Designing a minibinder against ribosomal protein L18e

The target is L18e, a protein of the 50S ribosomal subunit from Nitrososphaerota, possibly just one domain of it. The binder has 94 residues.

Target sequence: MVNEHIVRMARDLRRMSVTHKAPIWKRVSEFALKTAISKRVINVNGIEKLTKDGDVVIFPGKVLGTGDITHNISLFCFDISKTAVSKVTNAGGRILDYKTLTNERPTGTGVILLG

Starting binder: GKKTIEGEVDEDGNFVFVFIKKGDKTVLELFAYDKKDLEKAKKIAEEILDKKLKNVKFTLDGQNIEVTLYPASELGEEDDDEDDFNFYVIRILN

A model of the two together, with the target as the first chain:
Amino acid sequence: MVNEHIVRMARDLRRMSVTHKAPIWKRVSEFALKTAISKRVINVNGIEKLTKDGDVVIFPGKVLGTGDITHNISLFCFDISKTAVSKVTNAGGRILDYKTLTNERPTGTGVILLG
Amino acid sequence: GKKTIEGEVDEDGNFVFVFIKKGDKTVLELFAYDKKDLEKAKKIAEEILDKKLKNVKFTLDGQNIEVTLYPASELGEEDDDEDDFNFYVIRILN
Repeated sequence: MVNEHIVRMARDLRRMSVTHKAPIWKRVSEFALKTAISKRVINVNGIEKLTKDGDVVIFPGKVLGTGDITHNISLFCFDISKTAVSKVTNAGGRILDYKTLTNERPTGTGVILLG
Repeated sequence: GKKTIEGEVDEDGNFVFVFIKKGDKTVLELFAYDKKDLEKAKKIAEEILDKKLKNVKFTLDGQNIEVTLYPASELGEEDDDEDDFNFYVIRILN
């Protein structure tokens, strides 16, 4: 069962993909509607290894707080632990919602998708 | 499992998606706006798979894209096979 916030986000992202001719938003929309058996999890130490300073990052899953992150990222994900929020923001980064992300990068240029 | 390449056009006909899969797991995906790029995206996926490429740059739908594949061992997790990738990074360049 998918909650109303997730359904609304998925619909908005699908519309954004058509409006901006940006398939990345359609793909993120599909990730958002997947069931628990396809949910993804990553810790901040994994994000540290996969990203660079200044990256705008999409992780279509849950971010947990194990490990360290030592560089600045702007992170969008579907769920995040309090510990992970603290570590990302303490490194100078931001936690984005989908509206802020798509407003800043409507075509997805410069965005990193971690799959 | 044996890796396969699956391609599809979304139900609205707006986008193409190409997946490299191993069983139920998606190892990599490529996407583009124009359905004319379906065969190009499939050929890129085939080359990545056939040549075991770990980092590749290409153009799809006028977008410059860089893809990097990471084995699970690079993230500190136990790895059952070094040629198994657990994460991919897709960078949409300019």

The site spans a helical face carrying the target's Arg14, Lys26 and Arg27, a patch around Leu50, and the C-terminal strand from Gly110 to Gly115, which pairs with the binder's last strand. All structures and outcomes here are predicted by a model rather than measured, so real binding may differ.

Each variant is made from the working design, the best so far, and compared with it. Mutations are always in the binder.

1. Asp10→Glu, Glu74→Ala and Ile90→His. Asp10 grazes the target's Lys26, Glu74 makes a backbone hydrogen bond to its Lys49, and Ile90 both packs against its Leu113 and pairs with that backbone. The variant comes out far behind in the prediction, with no reliable binding pose. Polar histidine may suit a leucine neighbour poorly, but the three mutations cannot be separated.

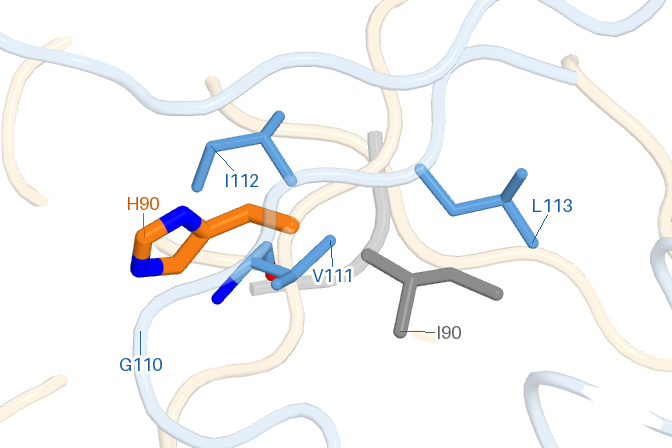
Ile90→His near the target's Gly110 to Leu113, overlaid on the earlier pose, with the old side chain gray, the new one orange and target residues blue. Dashes in these pictures mark polar contacts in a single prediction; the text counts only contacts that most of the models share.

2. Asp10→Gln, Glu29→Ala, Ile90→Val and Asn94→Tyr. Glu29 forms a salt bridge with the target's Arg27 and rests on its Phe31, Asn94 brushes its Thr109, and Asp10 and Ile90 sit as before. This set is expected to hurt badly, and the model cannot place the binder with confidence. Removing acids near a basic surface while shortening Ile90 may cost too much at once.

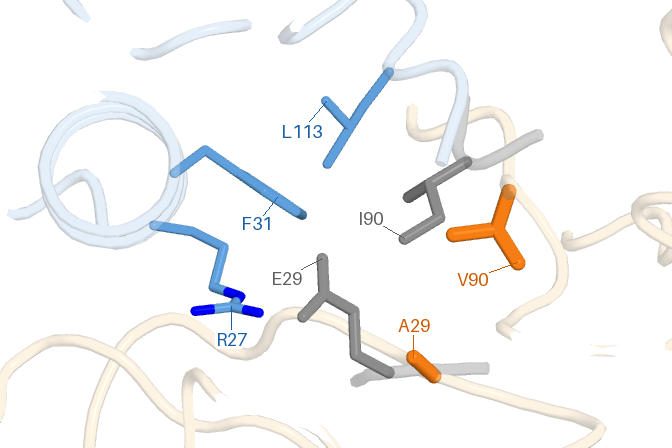
Ile90→Val and Glu29→Ala, overlaid on the earlier pose beside the target's Arg27, Phe31 and Leu113.

3. Glu29→Asp, Gln63→Phe, Tyr88→His and Leu93→His. Glu29 pairs with the target's Arg27, Gln63 skims its Thr107, Tyr88 packs and hydrogen-bonds at its Gly115, and Leu93 has no steady partner. By the score, the result is much inferior. Asp29 keeps the salt bridge but no longer reaches the target's Phe31, while His88 keeps the tyrosine's contacts. The binder's Ile90 and Ile92 lose packing on Leu113 and Thr109, respectively, suggesting a looser strand.

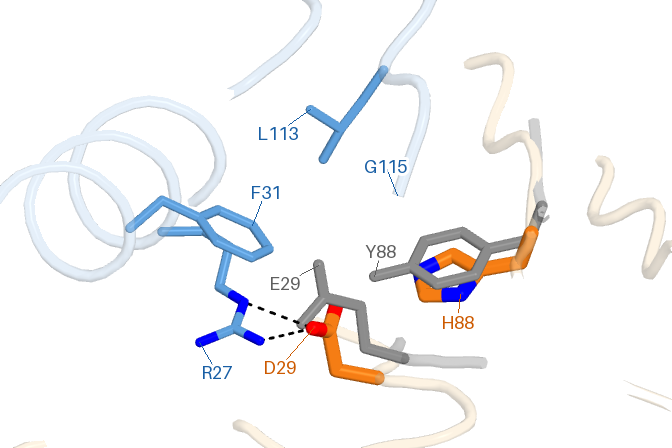
Tyr88→His and Glu29→Asp with the target's Arg27, Phe31, Leu113 and Gly115.

4. Glu29→Pro, Gln63→Lys and Asn86→Gly. Glu29 holds its salt bridge, while Gln63 and Asn86 lightly touch the target's Thr107 and Gly115. This variant comes out ahead and becomes the working design. Pro29 gives up the salt bridge, but the binder's Phe87 now packs on the target's Arg40, and Tyr88 on its Leu113. A flexible glycine just before the strand might let it settle, though no mutation is tested alone.

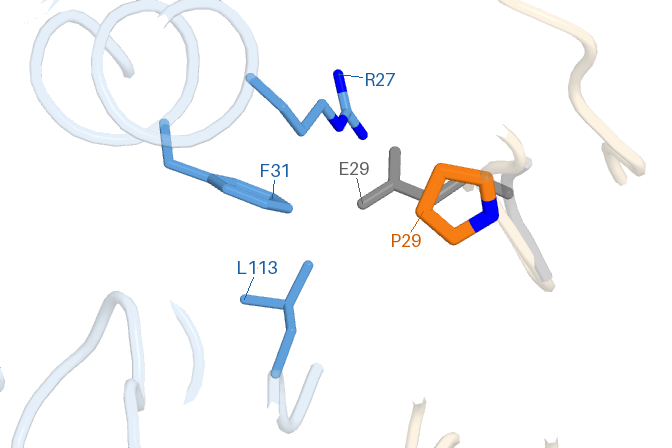
Glu29→Pro beside the target's Arg27, Phe31 and Leu113.

5. Pro29→Gln, Tyr70→Trp and Glu77→Phe. Pro29 grazes the target's Arg27, Tyr70 lies against its Leu50, and Glu77 brushes its Ile42 and Asn43. The prediction puts this one far behind. Gln29 hydrogen-bonds to Arg27 and Trp70 still meets Leu50, but Phe77 finds no steady partner. The packing just gained by Phe87 and Tyr88 disappears, as does that of the binder's Phe19 on Arg27, perhaps outweighing the new bond.

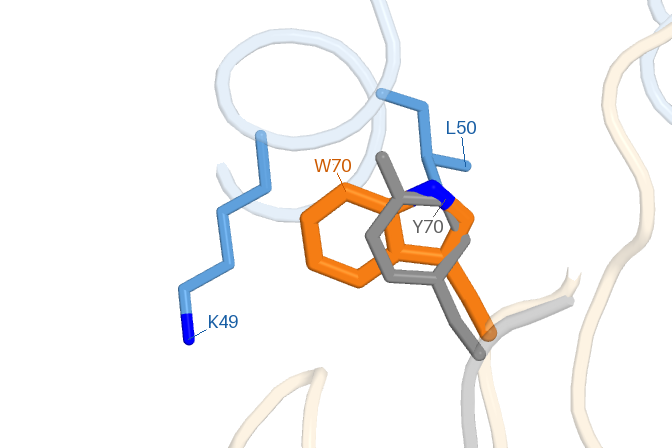
Tyr70→Trp next to the target's Lys49 and Leu50.

6. Phe31→Gln, Lys63→His and Tyr88→Met. The binder's Phe31 covers the target's Pro23, Ile24 and Leu113, Lys63 skims its Thr107 and Thr109, and Tyr88 rests on its Leu113 and Gly115. The variant is greatly inferior by the score and yields no dependable pose. Stripping both aromatic rings from this nonpolar patch is a plausible cause.

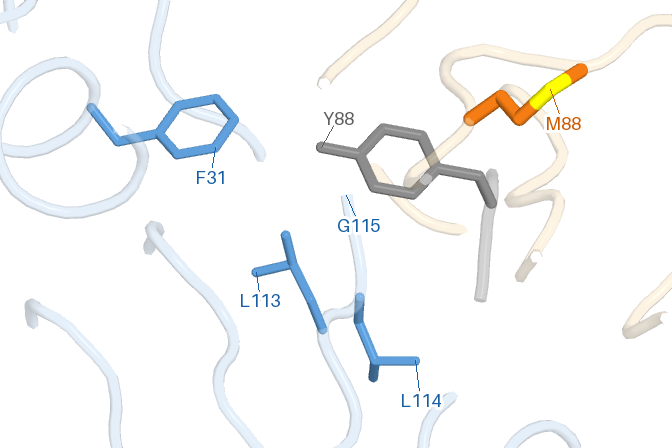
Tyr88→Met, overlaid on the earlier pose near the target's Phe31, Leu113, Leu114 and Gly115.

7. Phe15→Ser, Pro29→Gln, Phe87→Tyr and Arg91→His. On the target, Phe15 covers Ser17, Lys21, Ala22, Pro23 and Lys26, and Pro29 grazes Arg27. Phe87 packs against Arg40, Ile42, Leu50 and Phe59, while Arg91 bridges to Asp55 and lies against Lys52 and Ile112. Together these mutations are expected to hurt a great deal. Ser15 hardly reaches the target, and His91 loses the salt bridge. Tyr87 hydrogen-bonds to the target's Val41 backbone but packs only on Phe59, and Gln29 again bonds to Arg27. The new bonds apparently cannot repay those losses.

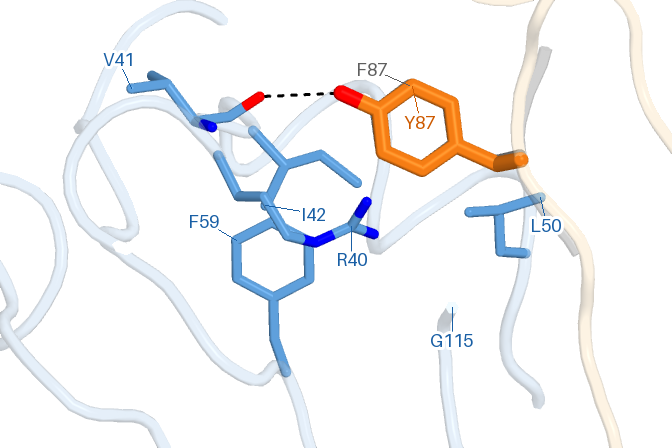
Phe87→Tyr among the target's Arg40, Val41, Ile42, Leu50, Phe59 and Gly115.

8. Phe19→Lys, Pro29→Glu, Gly76→Asp and Tyr88→Trp. Phe19 packs on the target's Arg27, Pro29 grazes it, Gly76 has no steady contact, and Tyr88 sits on the target's Leu113 and Gly115. The variant is superior by the score, and all four mutations enter the working design. Trp88 extends its reach to the target's Phe31 and Leu114. Glu29 restores the Arg27 salt bridge, Asp76 forms one with the target's Lys49, and the binder's Asp12 gains one with Lys26. Broader packing and complementary charge probably share the credit, despite Lys19 sitting near the like charge of Arg27.

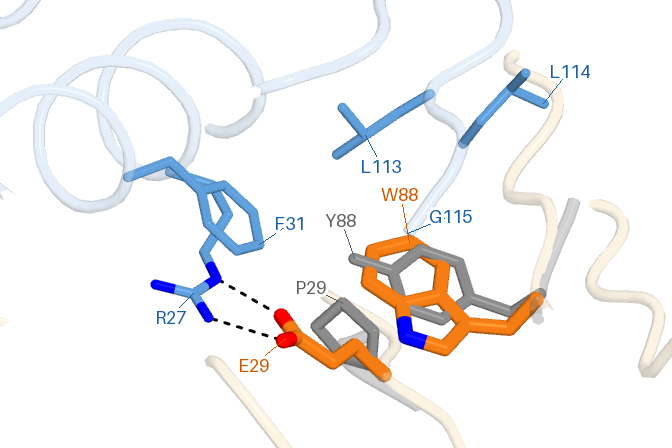
Tyr88→Trp and Pro29→Glu with the target's Arg27, Phe31, Leu113, Leu114 and Gly115.

9. Glu11→Tyr, Lys19→Asn and Ile92→Tyr. Glu11 bridges to the target's Arg14 and Lys26, Lys19 is near its Arg27, and Ile92 nestles against its Ile24, Gly108 and Thr109. This variant falls far behind in the prediction. Tyr11 and Asn19 make no steady contacts, and Tyr92 keeps its backbone bonds but packs only on Ile24. Lost salt bridges and a poorly fitting ring likely outweigh any relief from repulsion.

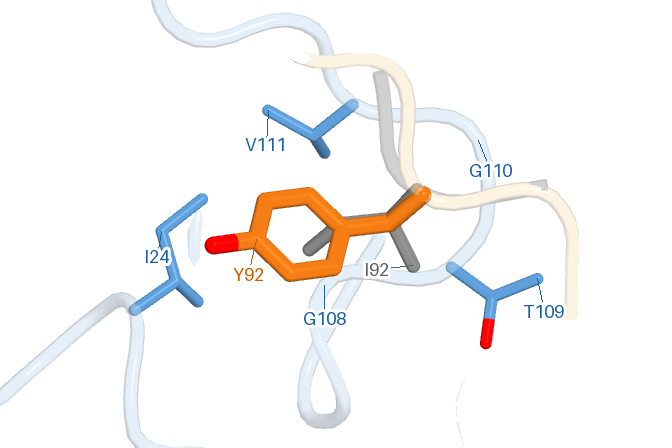
Ile92→Tyr by the target's Ile24 and Gly108 to Val111.

10. Val89→Ile, Arg91→Lys and Leu93→Arg. Val89 touches the target's Ile112 and Leu114, Arg91 pairs with its Asp55, and Leu93 brushes its Thr109. The mutations are expected to hurt severely, and no convincing pose emerges. Two are conservative, so the strand may have strict shape requirements, although the added charge at 93 could also be responsible.

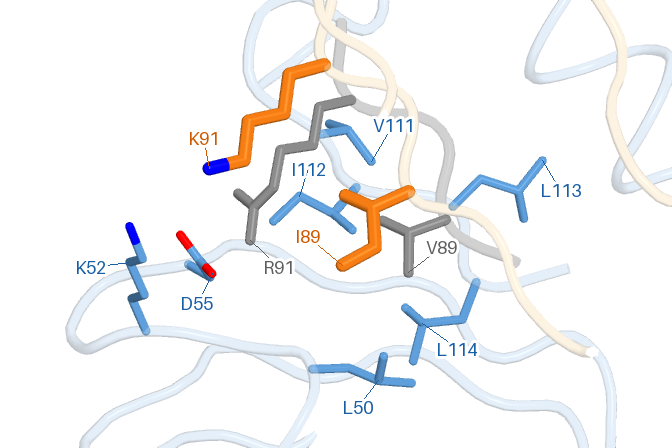
Val89→Ile and Arg91→Lys, overlaid on the earlier pose near the target's Leu50, Lys52, Asp55 and Val111 to Leu114.

11. Lys19→Gly, Trp88→Phe and Ile92→Val. Lys19 neighbours the target's Arg27, Trp88 spans its Phe31 and Leu113 to Gly115, and Ile92 packs by its Ile24. The score rates this variant far inferior. Gly19 has no steady partner, Phe88 misses the target's Phe31 and Leu114, and Val92 loses its packing and its backbone bond to Val111. The smaller side chains seem to underfill the site.

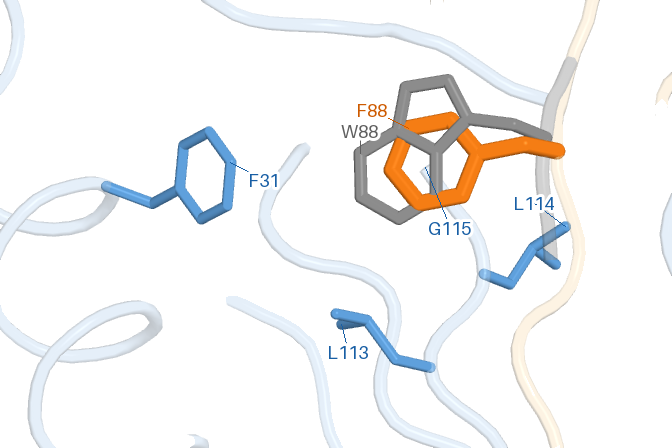
Trp88→Phe against the target's Phe31, Leu113, Leu114 and Gly115.

12. Asp12→Trp, Leu75→Phe, Ile90→Tyr and Leu93→Met. Asp12 bridges to the target's Arg14 and Lys26, Leu75 rests on its Lys49 and Leu50, Ile90 on its Leu113, and Leu93 skims its Thr109. The prediction leaves this variant a long way behind. Trp12 packs on Arg14 and Phe75 additionally reaches the target's Gly46, but Tyr90 stops packing on Leu113. Asp12's salt bridges vanish, as do the binder's Glu11 bridge to Lys26 and Asp76 bridge to Lys49. Bulk seems a poor substitute for charge here.

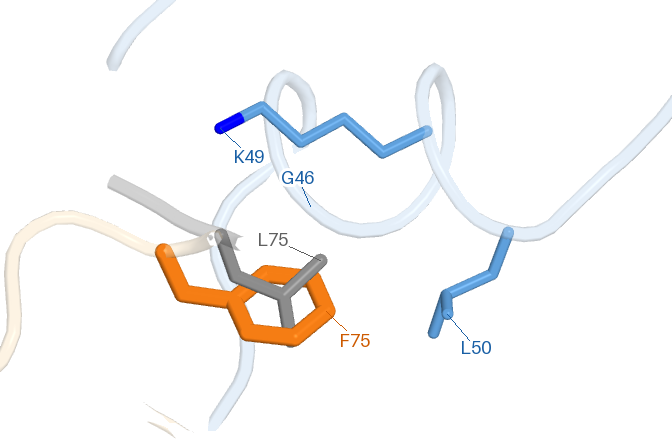
Leu75→Phe beside the target's Gly46, Lys49 and Leu50.

13. Asp10→Glu, Lys19→Ala and Phe87→Ile. Asp10 now bridges to the target's Lys26, Lys19 lies near its Arg27, and Phe87 contacts its Ile42, Leu50 and Phe59. This combination is expected to hurt substantially. Ile87 reaches only Leu50, and Ala19 touches nothing steadily. Glu10 keeps its bridge but approaches the target's Glu30, while the binder's Glu11 and Asp12 lose Lys26. Thinner packing and disturbed charge pairing could both contribute.

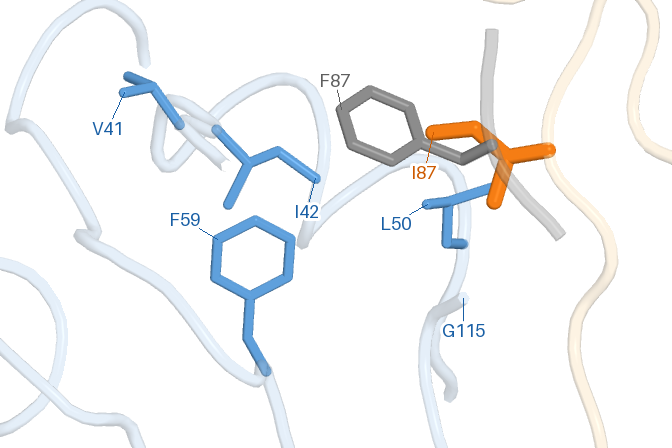
Phe87→Ile among the target's Val41, Ile42, Leu50, Phe59 and Gly115.

14. Asp12→Arg, Glu29→Asp and Arg91→Trp. All three original residues form salt bridges: Asp12 with the target's Arg14 and Lys26, Glu29 with its Arg27, and Arg91 with its Asp55. Far inferior by the score, the variant has no trustworthy pose. Arg12 would presumably repel its basic neighbours, and tryptophan cannot supply the charge that Asp55 pairs with.

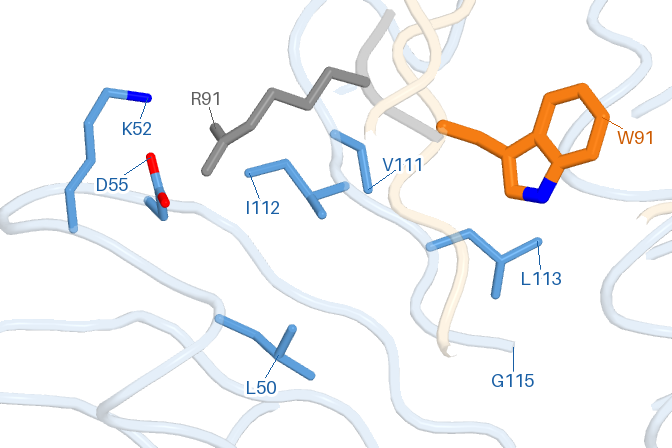
Arg91→Trp, overlaid on the earlier pose near the target's Leu50, Lys52, Asp55, Val111 to Leu113 and Gly115.

15. Ala32→Val, Trp88→Ala and Ile90→Phe. Ala32 grazes the target's Pro23, Trp88 spreads across its Phe31 and strand end, and Ile90 packs on its Leu113. This one comes out far behind. Val32 has no steady contact, and Ala88 and Phe90 keep their backbone hydrogen bonds but lose their packing, suggesting that strand pairing alone is insufficient.

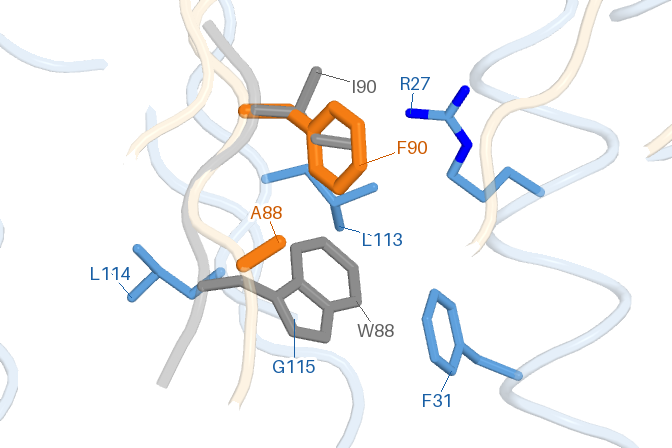
Trp88→Ala and Ile90→Phe with the target's Arg27, Phe31, Leu113, Leu114 and Gly115.

16. Asp24→Phe, Ala32→Ile and Ile92→Asn. Asp24 has no steady target contact, Ala32 skims the target's Pro23, and Ile92 packs by its Ile24 while pairing with its Gly110 and Val111. These mutations are expected to hurt greatly, and the binder's placement becomes uncertain. Polar asparagine probably suits the Ile24 contact poorly, though the other two could disturb the binder's fold.

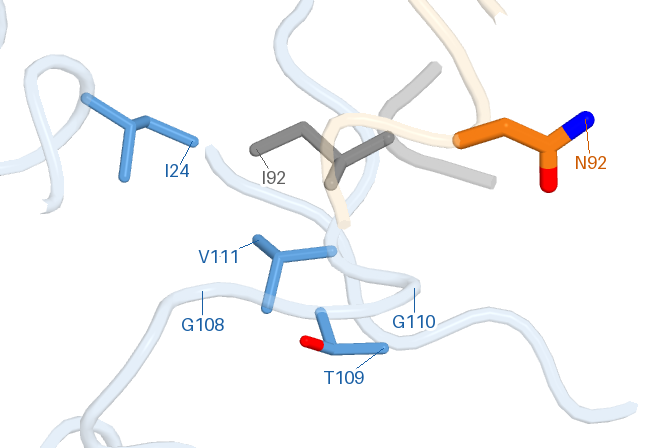
Ile92→Asn, overlaid on the earlier pose by the target's Ile24 and Gly108 to Val111.

The overall best is variant 8, which comes out far ahead of the start and has a confidently predicted interface. It carries Phe19→Lys, Gln63→Lys, Gly76→Asp, Asn86→Gly and Tyr88→Trp, with position 29 back to glutamate.

Final binder: GKKTIEGEVDEDGNFVFVKIKKGDKTVLELFAYDKKDLEKAKKIAEEILDKKLKNVKFTLDGKNIEVTLYPASELDEEDDDEDDFGFWVIRILN

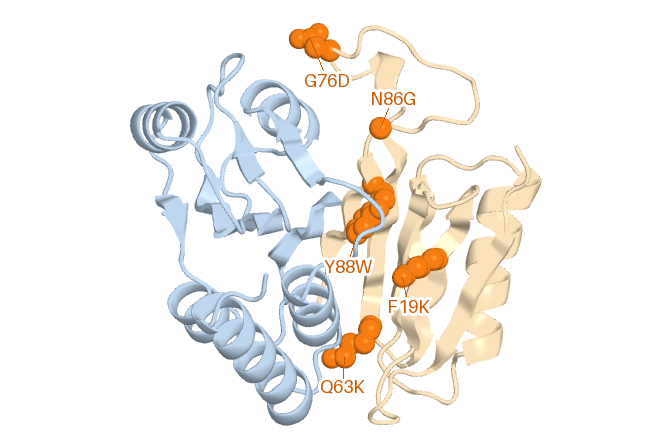
The final complex, with the target pale blue, the binder pale orange and side chains that differ from the start as orange spheres.

Every variant combines mutations, so lessons about single positions are inferences. The predictions favor a binder strand that pairs with the target's C-terminal strand and packs closely along it: phenylalanine at 87, tryptophan at 88, valine at 89, isoleucine at 90 and 92, and arginine at 91 for the target's Asp55. The binder's Phe15 and Phe31 cover the area around the target's Pro23, while its Tyr70 and Leu75 cover Leu50.

Around that core, the predictions favor acids at binder positions 10 to 12 for the target's Arg14 and Lys26, and at 76 for its Lys49. Glutamate at 29 suits the target's Arg27, though proline is also tolerated. They disfavor shrinking the aromatic anchors, replacing the strand's isoleucines with rings or smaller or polar residues, and trading the acidic loop's charge for bulk or a positive side chain.